The target is a Pre-C2HC domain-containing protein from Acanthoscelides obtectus, or possibly one domain of it: MPHHTFPLPSERNIHAVIRGVHATLSEIEIKEELQQRGYSPLHIIRLKRGGGVPMPLVVVILPKIEKSQQLFNEHELLGLAIRVEVQKNSRLIG

The starting design is an 80-residue minibinder: MSEKRKKELLKEALKLLEQRYPDQAQDLKESGAEHLLDMSEEDAIETAVIIVYNYDRYYEELDPEKDEFVRKAIRIIFNQ

Predicted starting complex, target first:
């Protein structure tokens, strides 16, 4: 029972979570390395907890373009083993 | 909407979140809640959810009540 619908293009930016980015790496260093690899990060946010303690986790927001998808294939950044993930707990909102 | 008004609404959103989820509100403040002001509503909501569900807590079961509450609080910034 298929029906044919032409959904509007999503304007959502891509939200990536990068694990393994040690706290000694600044947001500027991360931004510059991603730019060196051809990415266009719109925002880079270091996650912090408990009175400002930096975590080895950053959120990177990227434009919805073909190059941005390649980020999920990256396994190393600035000499560190990393894991790039999409947000797994997103809910569909109406 | 003026930048001044958005900052006021951000304070209201953080205050609401703090009343029910104080640790998560602190995580958002410490991670730079001001970043949300420069984002679209969709981006701000998704970013806040990611921060609130810090990856140290990622393996815990998703709490739909908390998820909806965070989303509702962040929508305040955009006067929704």
């Amino acid at each position: 029972m298929p029906h044919h619908t032409f959904p509007l293009p999503s304007e959502r930016n891509i939200h990536a979570v990068i694990r393994g980015v040690h706290a000694t790496l600044s947001e500027i260093e991360i931004k510059e390395e991603l730019q060196q690899r051809g990415y266009s990060p719109l925002h880079i946010i270091r996650l912090k907890r408990g009175g400002g303690v930096p975590m080895p986790l950053v959120v990177v927001i990227l434009p919805k373009i073909e190059k941005s998808q390649q980020l999920f294939n990256e396994h190393e950044l600035l000499g560190l083993a990393i894991r790039v993930e999409v947000q797994k707990n997103s809910r569909l909102i109406g | 909407m003026s930048e001044k008004r958005k900052k006021e609404l951000l304070k209201e959103a953080l205050k609401l979140l703090e009343q029910r989820y104080p640790d998560q509100a602190q995580d958002l403040k410490e991670s730079g809640a001001e970043h949300l002001l420069d984002m679209s509503e969709e981006d701000a909501i998704e970013t806040a959810v990611i921060i609130v569900y810090n990856y140290d807590r990622y393996y815990e079961e998703l709490d739909p009540e908390k998820d909806e509450f965070v989303r509702k609080a962040i929508r305040i910034i955009f006067n929704q």

The site centres on the target's strands, where Val17, Ile45, Val59 and Ile61 offer a hydrophobic surface alongside His15 and Arg19. The target's loops add a basic, glycine-rich stretch from Lys48 to Gly52 and a largely polar one from Gln87 to Leu92. All structures and outcomes here come from a prediction model rather than from measurement, so real binding may differ.

The first candidate carries Glu30Asp, and predicted binding improves. In the binder's second helix, Glu30 rests against target Gly51 and Gly52 and hydrogen-bonds to the Gly52 backbone. Aspartate does the same with one methylene fewer. The shorter side chain may hold this loop at a smaller cost in flexibility, though the contacts alone don't explain the gain. This candidate becomes the parent, the design on which further mutations are made.

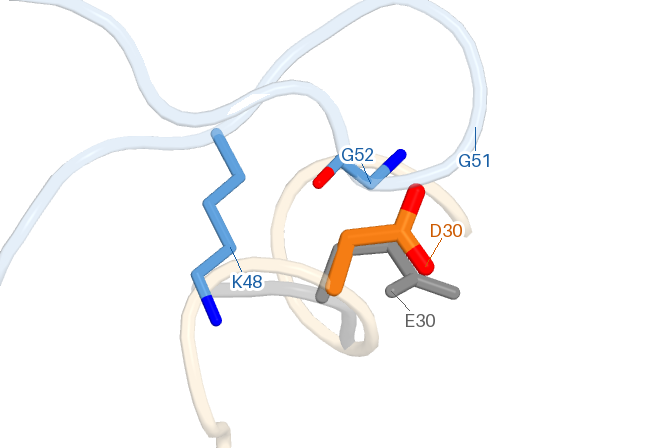
Glu30Asp, with the old side chain in gray, the new one in orange, and target Lys48, Gly51 and Gly52 in blue. Only one of the repeated predictions is pictured each time, with dashes for its possible hydrogen bonds; only those that persist from model to model count as bonds in the text.

With Asp43Gln and Tyr58Trp, the computed affinity falls sharply. Asp43, in the binder's fourth helix, hydrogen-bonds to target Asn13 and nestles against Asn13, His15 and Ile61, whereas glutamine only grazes them. Binder loop residue 58 goes from brushing target Arg19 to having no stable partner. The loosened fit at 43 looks the likelier cause, but the two mutations aren't separated.

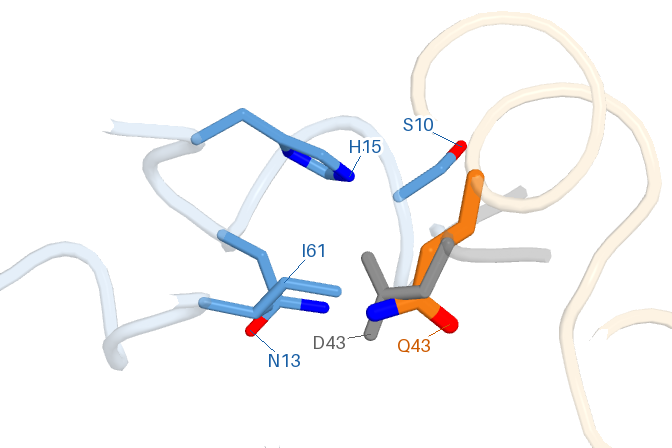
Asp43Gln beside target Asn13, His15 and Ile61.

If Asp43Glu and Glu46Ala are introduced, the prediction is for much weaker binding. Glutamate at 43 keeps the charge and the bond to target Asn13 but loses Ile61. A turn along the helix, alanine gives up Glu46's hydrogen bond to target Ser90 and most of its contact with His15. Keeping an acid at 43 is apparently not enough to preserve this patch.

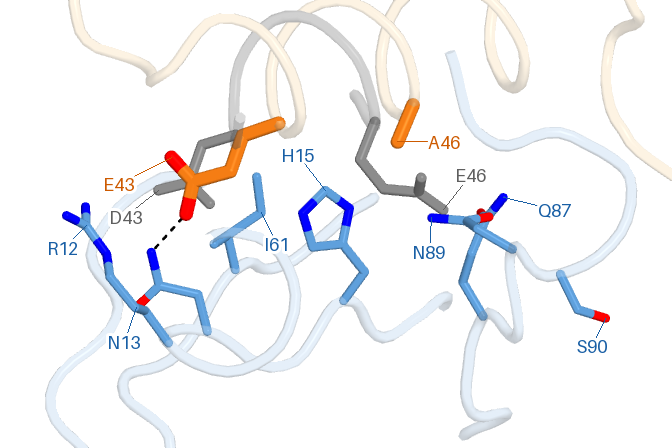
Asp43Glu and Glu46Ala among target Asn13, His15, Ile61 and Ser90.

In the candidate with Tyr55Arg and Arg57Tyr, modelled recognition of the target is better. Within this binder loop, Tyr55 lies against target Val17 and Gln87 and makes a backbone hydrogen bond to Arg19. After the swap, Arg55 hardly engages, while Tyr57 takes over that bond and leans on target Met55 and Pro56. Binder Asn54 also gains a bond to target Arg19, so the loop may be better arranged around that arginine. Both mutations are carried forward.

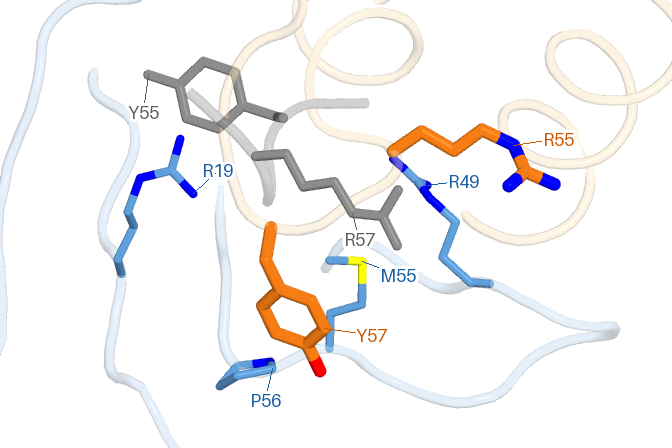
Tyr55Arg and Arg57Tyr near target Arg19, Arg49, Met55 and Pro56, with the old binder laid onto the new pose.

Consider Leu9Gly, Asp38Asn and Asp67Leu. Relative to the parent, expected affinity is lowered. Binder position 9 has no lasting target contact either way, and 38 only skims target His43. In the fifth helix, Leu67 actually gains a contact with target Leu92, so the interface offers no clear explanation. Glycine may destabilize the binder's first helix, but that is an inference.

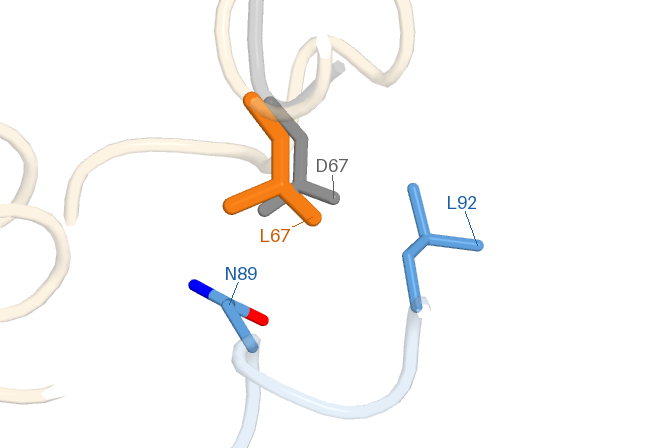
Asp67Leu with target Asn89 and Leu92.

For Glu42Pro, Tyr53Phe and Tyr59Pro together, predicted binding improves. In the binder's loop, Tyr59 lies against target Gln87, whereas Pro59 settles against Arg19. In the fourth helix, position 42 loses a marginal contact with target Arg12, and 53 stays at the fringe of Gln87 and Asn89. Prolines in a loop and near the start of a helix could stiffen the bound shape, though no single mutation can be credited. All three join the parent.

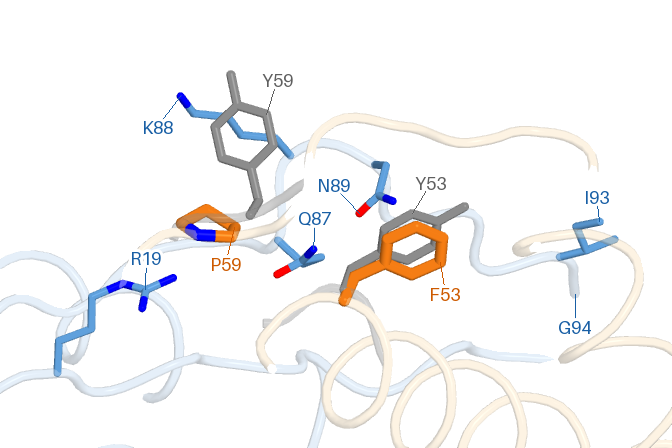
Tyr59Pro and Tyr53Phe near target Arg19, Gln87 and Asn89.

With Ser31Asp, modelled affinity drops steeply. Ser31, in the binder's second helix, hydrogen-bonds to the backbone of target Lys48. Aspartate retains a bond there and adds contact with target Leu47, but neighbouring binder Asp30 loses its bond to target Gly51 and its packing against Gly52. A larger residue here seems to disturb the seating of the helix against the glycine-rich loop.

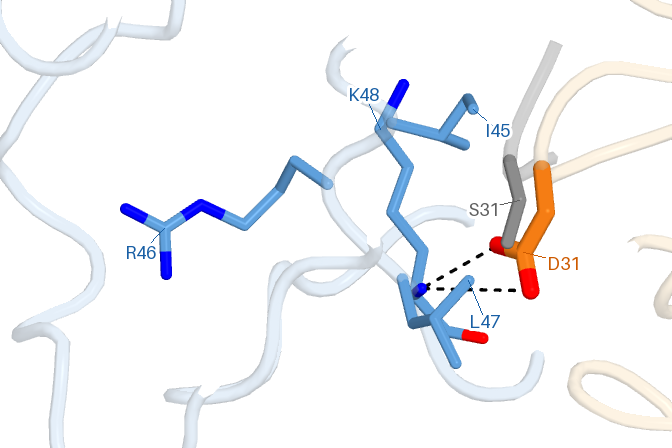
Ser31Asp alongside target Ile45, Arg46, Leu47 and Lys48.

If Asp38Glu and Asp67Ser are introduced, binding is expected to suffer. Position 38, in the binder's third helix, remains barely within reach of target His43. In the current parent, Asp67 forms a salt bridge with target Arg91, and serine leaves only a glancing contact with Ser90. Losing that charge pair is the more plausible cost.

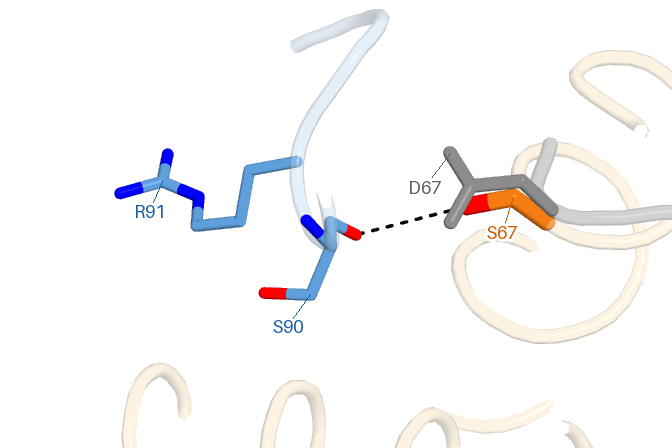
Asp67Ser next to target Ser90 and Arg91.

In the candidate with Glu46Leu and Thr47Phe, computed recognition is far poorer. Leu46 keeps target His15 and reaches Leu92, but its side chain cannot hydrogen-bond to Ser90. Phe47 presses on target Ile45, Leu47 and Val59, where threonine made little contact. Meanwhile binder Met39, Asp43 and Ile50 lose their contacts with target Ile45, Ile61 and Val17, respectively. The added bulk may simply displace packing that was already useful.

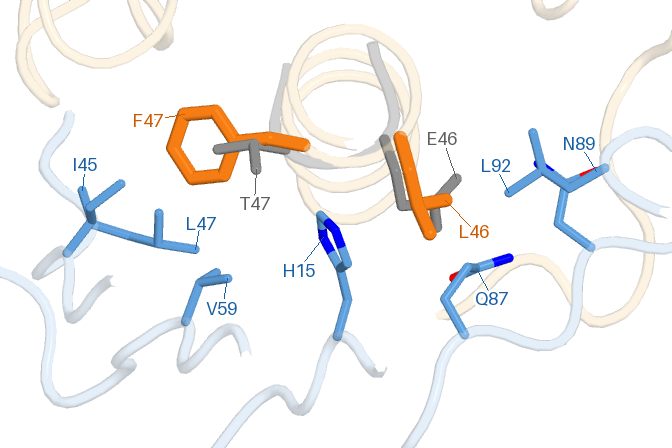
Glu46Leu and Thr47Phe among target His15, Ile45, Leu47, Val59 and Leu92.

Take Asp27Arg, which lowers predicted affinity relative to the parent. Asp27, in the binder's second helix, lies against target Arg49 and hydrogen-bonds to the Gly50 backbone. Arginine holds neither contact, and binder Asn54 and Tyr57 also lose their bonds to target Arg19, although binder Asp56 gains a salt bridge to it. A positive charge probably sits poorly beside the target's basic loop.

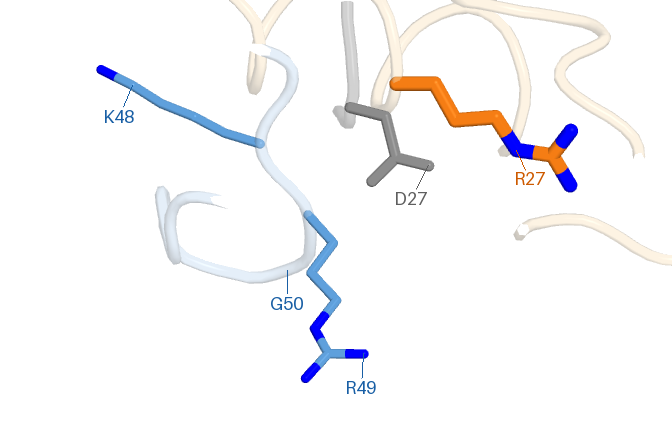
Asp27Arg beside target Lys48, Arg49 and Gly50.

Next come Ser31Gln and Asp67Glu, and modelled binding worsens greatly. Gln31 bonds to the backbones of target Arg46 and Lys48 and touches Leu47, yet binder Asp30 again loses its packing on target Gly52. Glu67 trades the salt bridge with target Arg91 for contact with Asn89 and hydrogen bonding to Ser90. Either mutation could be responsible, and both suggest that extra reach can come at the expense of an existing fit.

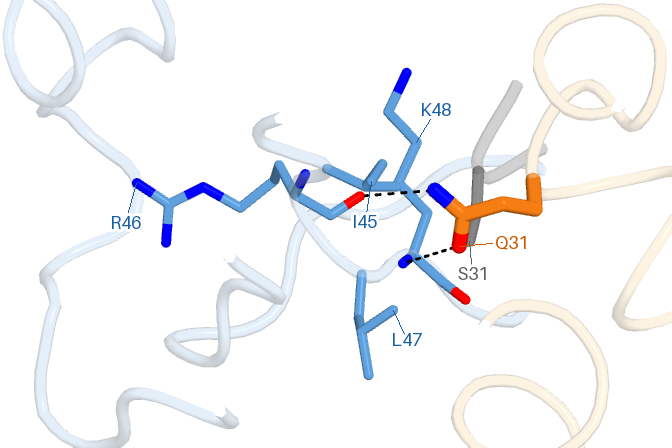
Ser31Gln with target Arg46, Leu47 and Lys48.

With Asp43Glu, Glu46Met and Leu62Ile, expected affinity falls a long way. Glu43 again keeps target Asn13 and His15 but lets go of Ile61. Met46 lies against target His15 and Gln87 without the bond to Ser90, and binder loop residue 62 shifts from target Asn89 and Arg91 to Ser90. The blame can't be divided, but the losses at 43 and 46 echo those seen earlier.

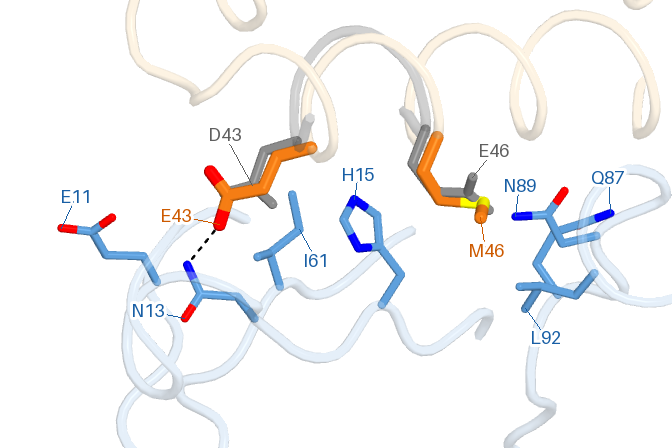
Asp43Glu and Glu46Met near target Asn13, His15, Ile61 and Gln87.

If Asp30Asn, Glu46Asp and Leu62Pro are introduced, the computed verdict is severe impairment. Asn30 still touches target Gly52 but no longer bonds to the Gly51 and Gly52 backbone, whose amide groups would be expected to favor a carboxylate. Asp46 stays on target His15 and exchanges the Ser90 bond for a salt bridge with Arg12, while Pro62 loses hold of target Asn89 and Arg91. Several parts of the interface change at once, and any might matter.

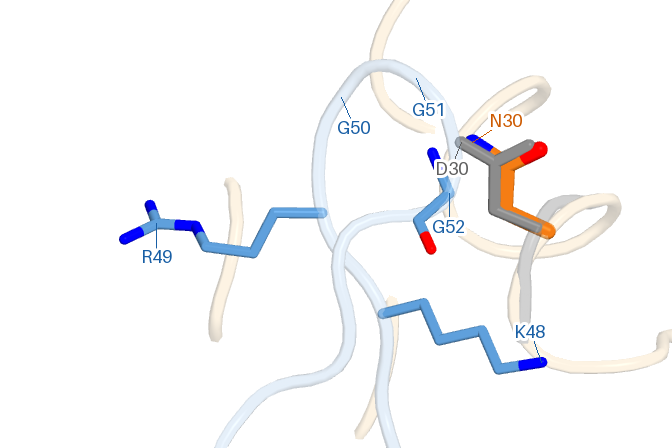
Asp30Asn beside the target loop from Lys48 to Gly52.

In the candidate with Ser31Glu and Arg71Tyr, predicted recognition is much poorer. The parent has Ser31 bonded to the target's Lys48 backbone, and Arg71, in its fifth helix, close to the like charge of target Arg91. The candidate cannot be placed reliably on the target, so there are no new contacts to interpret. The result is at least consistent with the other enlargements of Ser31.

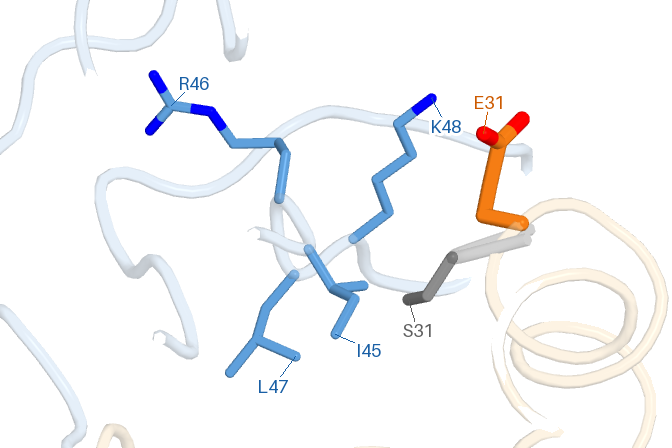
Ser31Glu with target Ile45, Arg46, Leu47 and Lys48.

Consider Ile50Gln and Tyr57Glu. Against the parent, modelled affinity is greatly reduced. From the binder's fourth helix, Ile50 spans target His15, Val17, Val59 and Gln87, and glutamine retains only the last two. Glu57 preserves the backbone bond to target Arg19. A polar amide is probably a poor match for the hydrophobic strand surface, although removing the tyrosine may contribute.

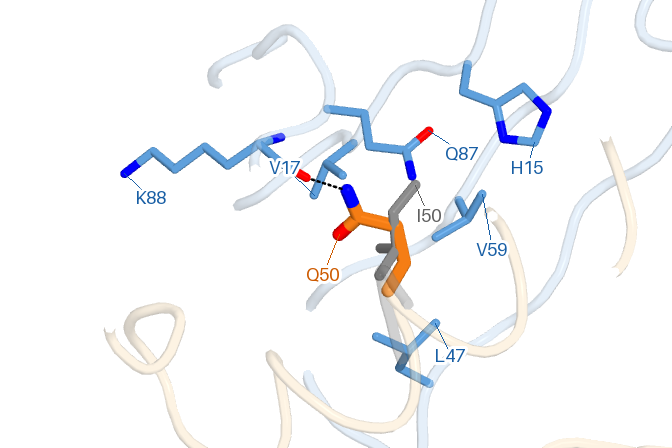
Ile50Gln among target His15, Val17, Val59 and Gln87.

For Asp30Leu with Asp43Lys, predicted binding worsens drastically. In the parent, Asp30 bonds to the backbone of target Gly51 and Gly52, and Asp43 to target Asn13. The new complex is too uncertain for its contacts to be read. On chemical grounds, leucine's side chain cannot accept hydrogen bonds, and lysine puts a long, positive residue where a short acid fitted.

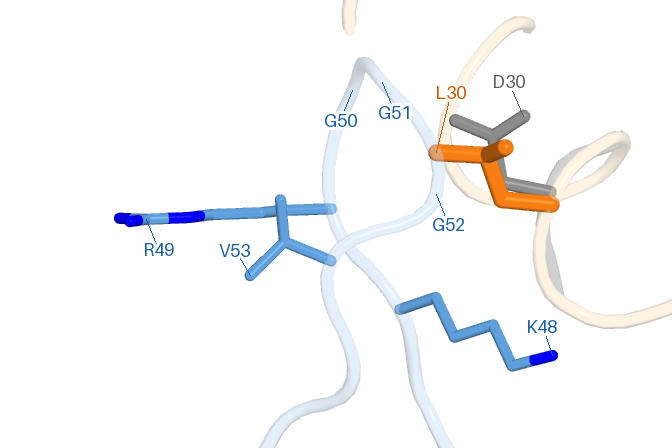
Asp30Leu near target Gly50, Gly51 and Gly52, with the candidate laid onto the earlier design's pose.

The best design overall carries Glu30Asp, Glu42Pro, Tyr53Phe, Tyr55Arg, Arg57Tyr and Tyr59Pro. It is predicted to bind far better than the start, with a confidently modelled interface.

Its sequence is: MSEKRKKELLKEALKLLEQRYPDQAQDLKDSGAEHLLDMSEPDAIETAVIIVFNRDYYPEELDPEKDEFVRKAIRIIFNQ

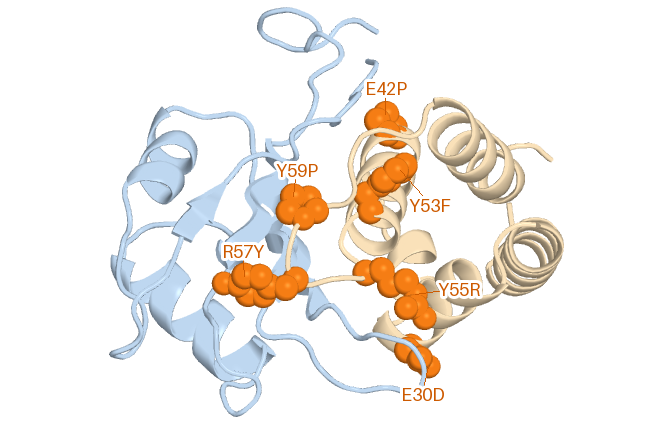
The final complex, with the target in pale blue, the binder in pale orange and side chains that differ from the start as orange spheres.

The predictions favor a binder that covers the target's strands with hydrophobic side chains and meets the surrounding loops with closely fitted polar ones. Binder Met39, Ile50 and Ile51 supply the cover, though only Ile50 is probed here. At the target's basic, glycine-rich loop, the preference is for aspartates at binder positions 27 and 30 and a small serine at 31. Binder Asp43 and Glu46 serve target Asn13, His15 and Ser90, and their lengths appear to matter as well as their charge, although they are only ever changed alongside other mutations.

Around target Arg19, the favored binder loop offers hydrogen bonds from Asn54 and the Tyr57 backbone, plus packing from Pro59. Target Arg91 is met by binder Leu62 and the acids Asp67 and Glu68. The predictions argue most directly against a positive charge at binder position 27 or a larger residue at 31. From combined mutations, they also caution against a polar residue at 50, bulk at 47, and replacing the acids at 30, 43, 46 or 67, even when the substitute makes new contacts of its own.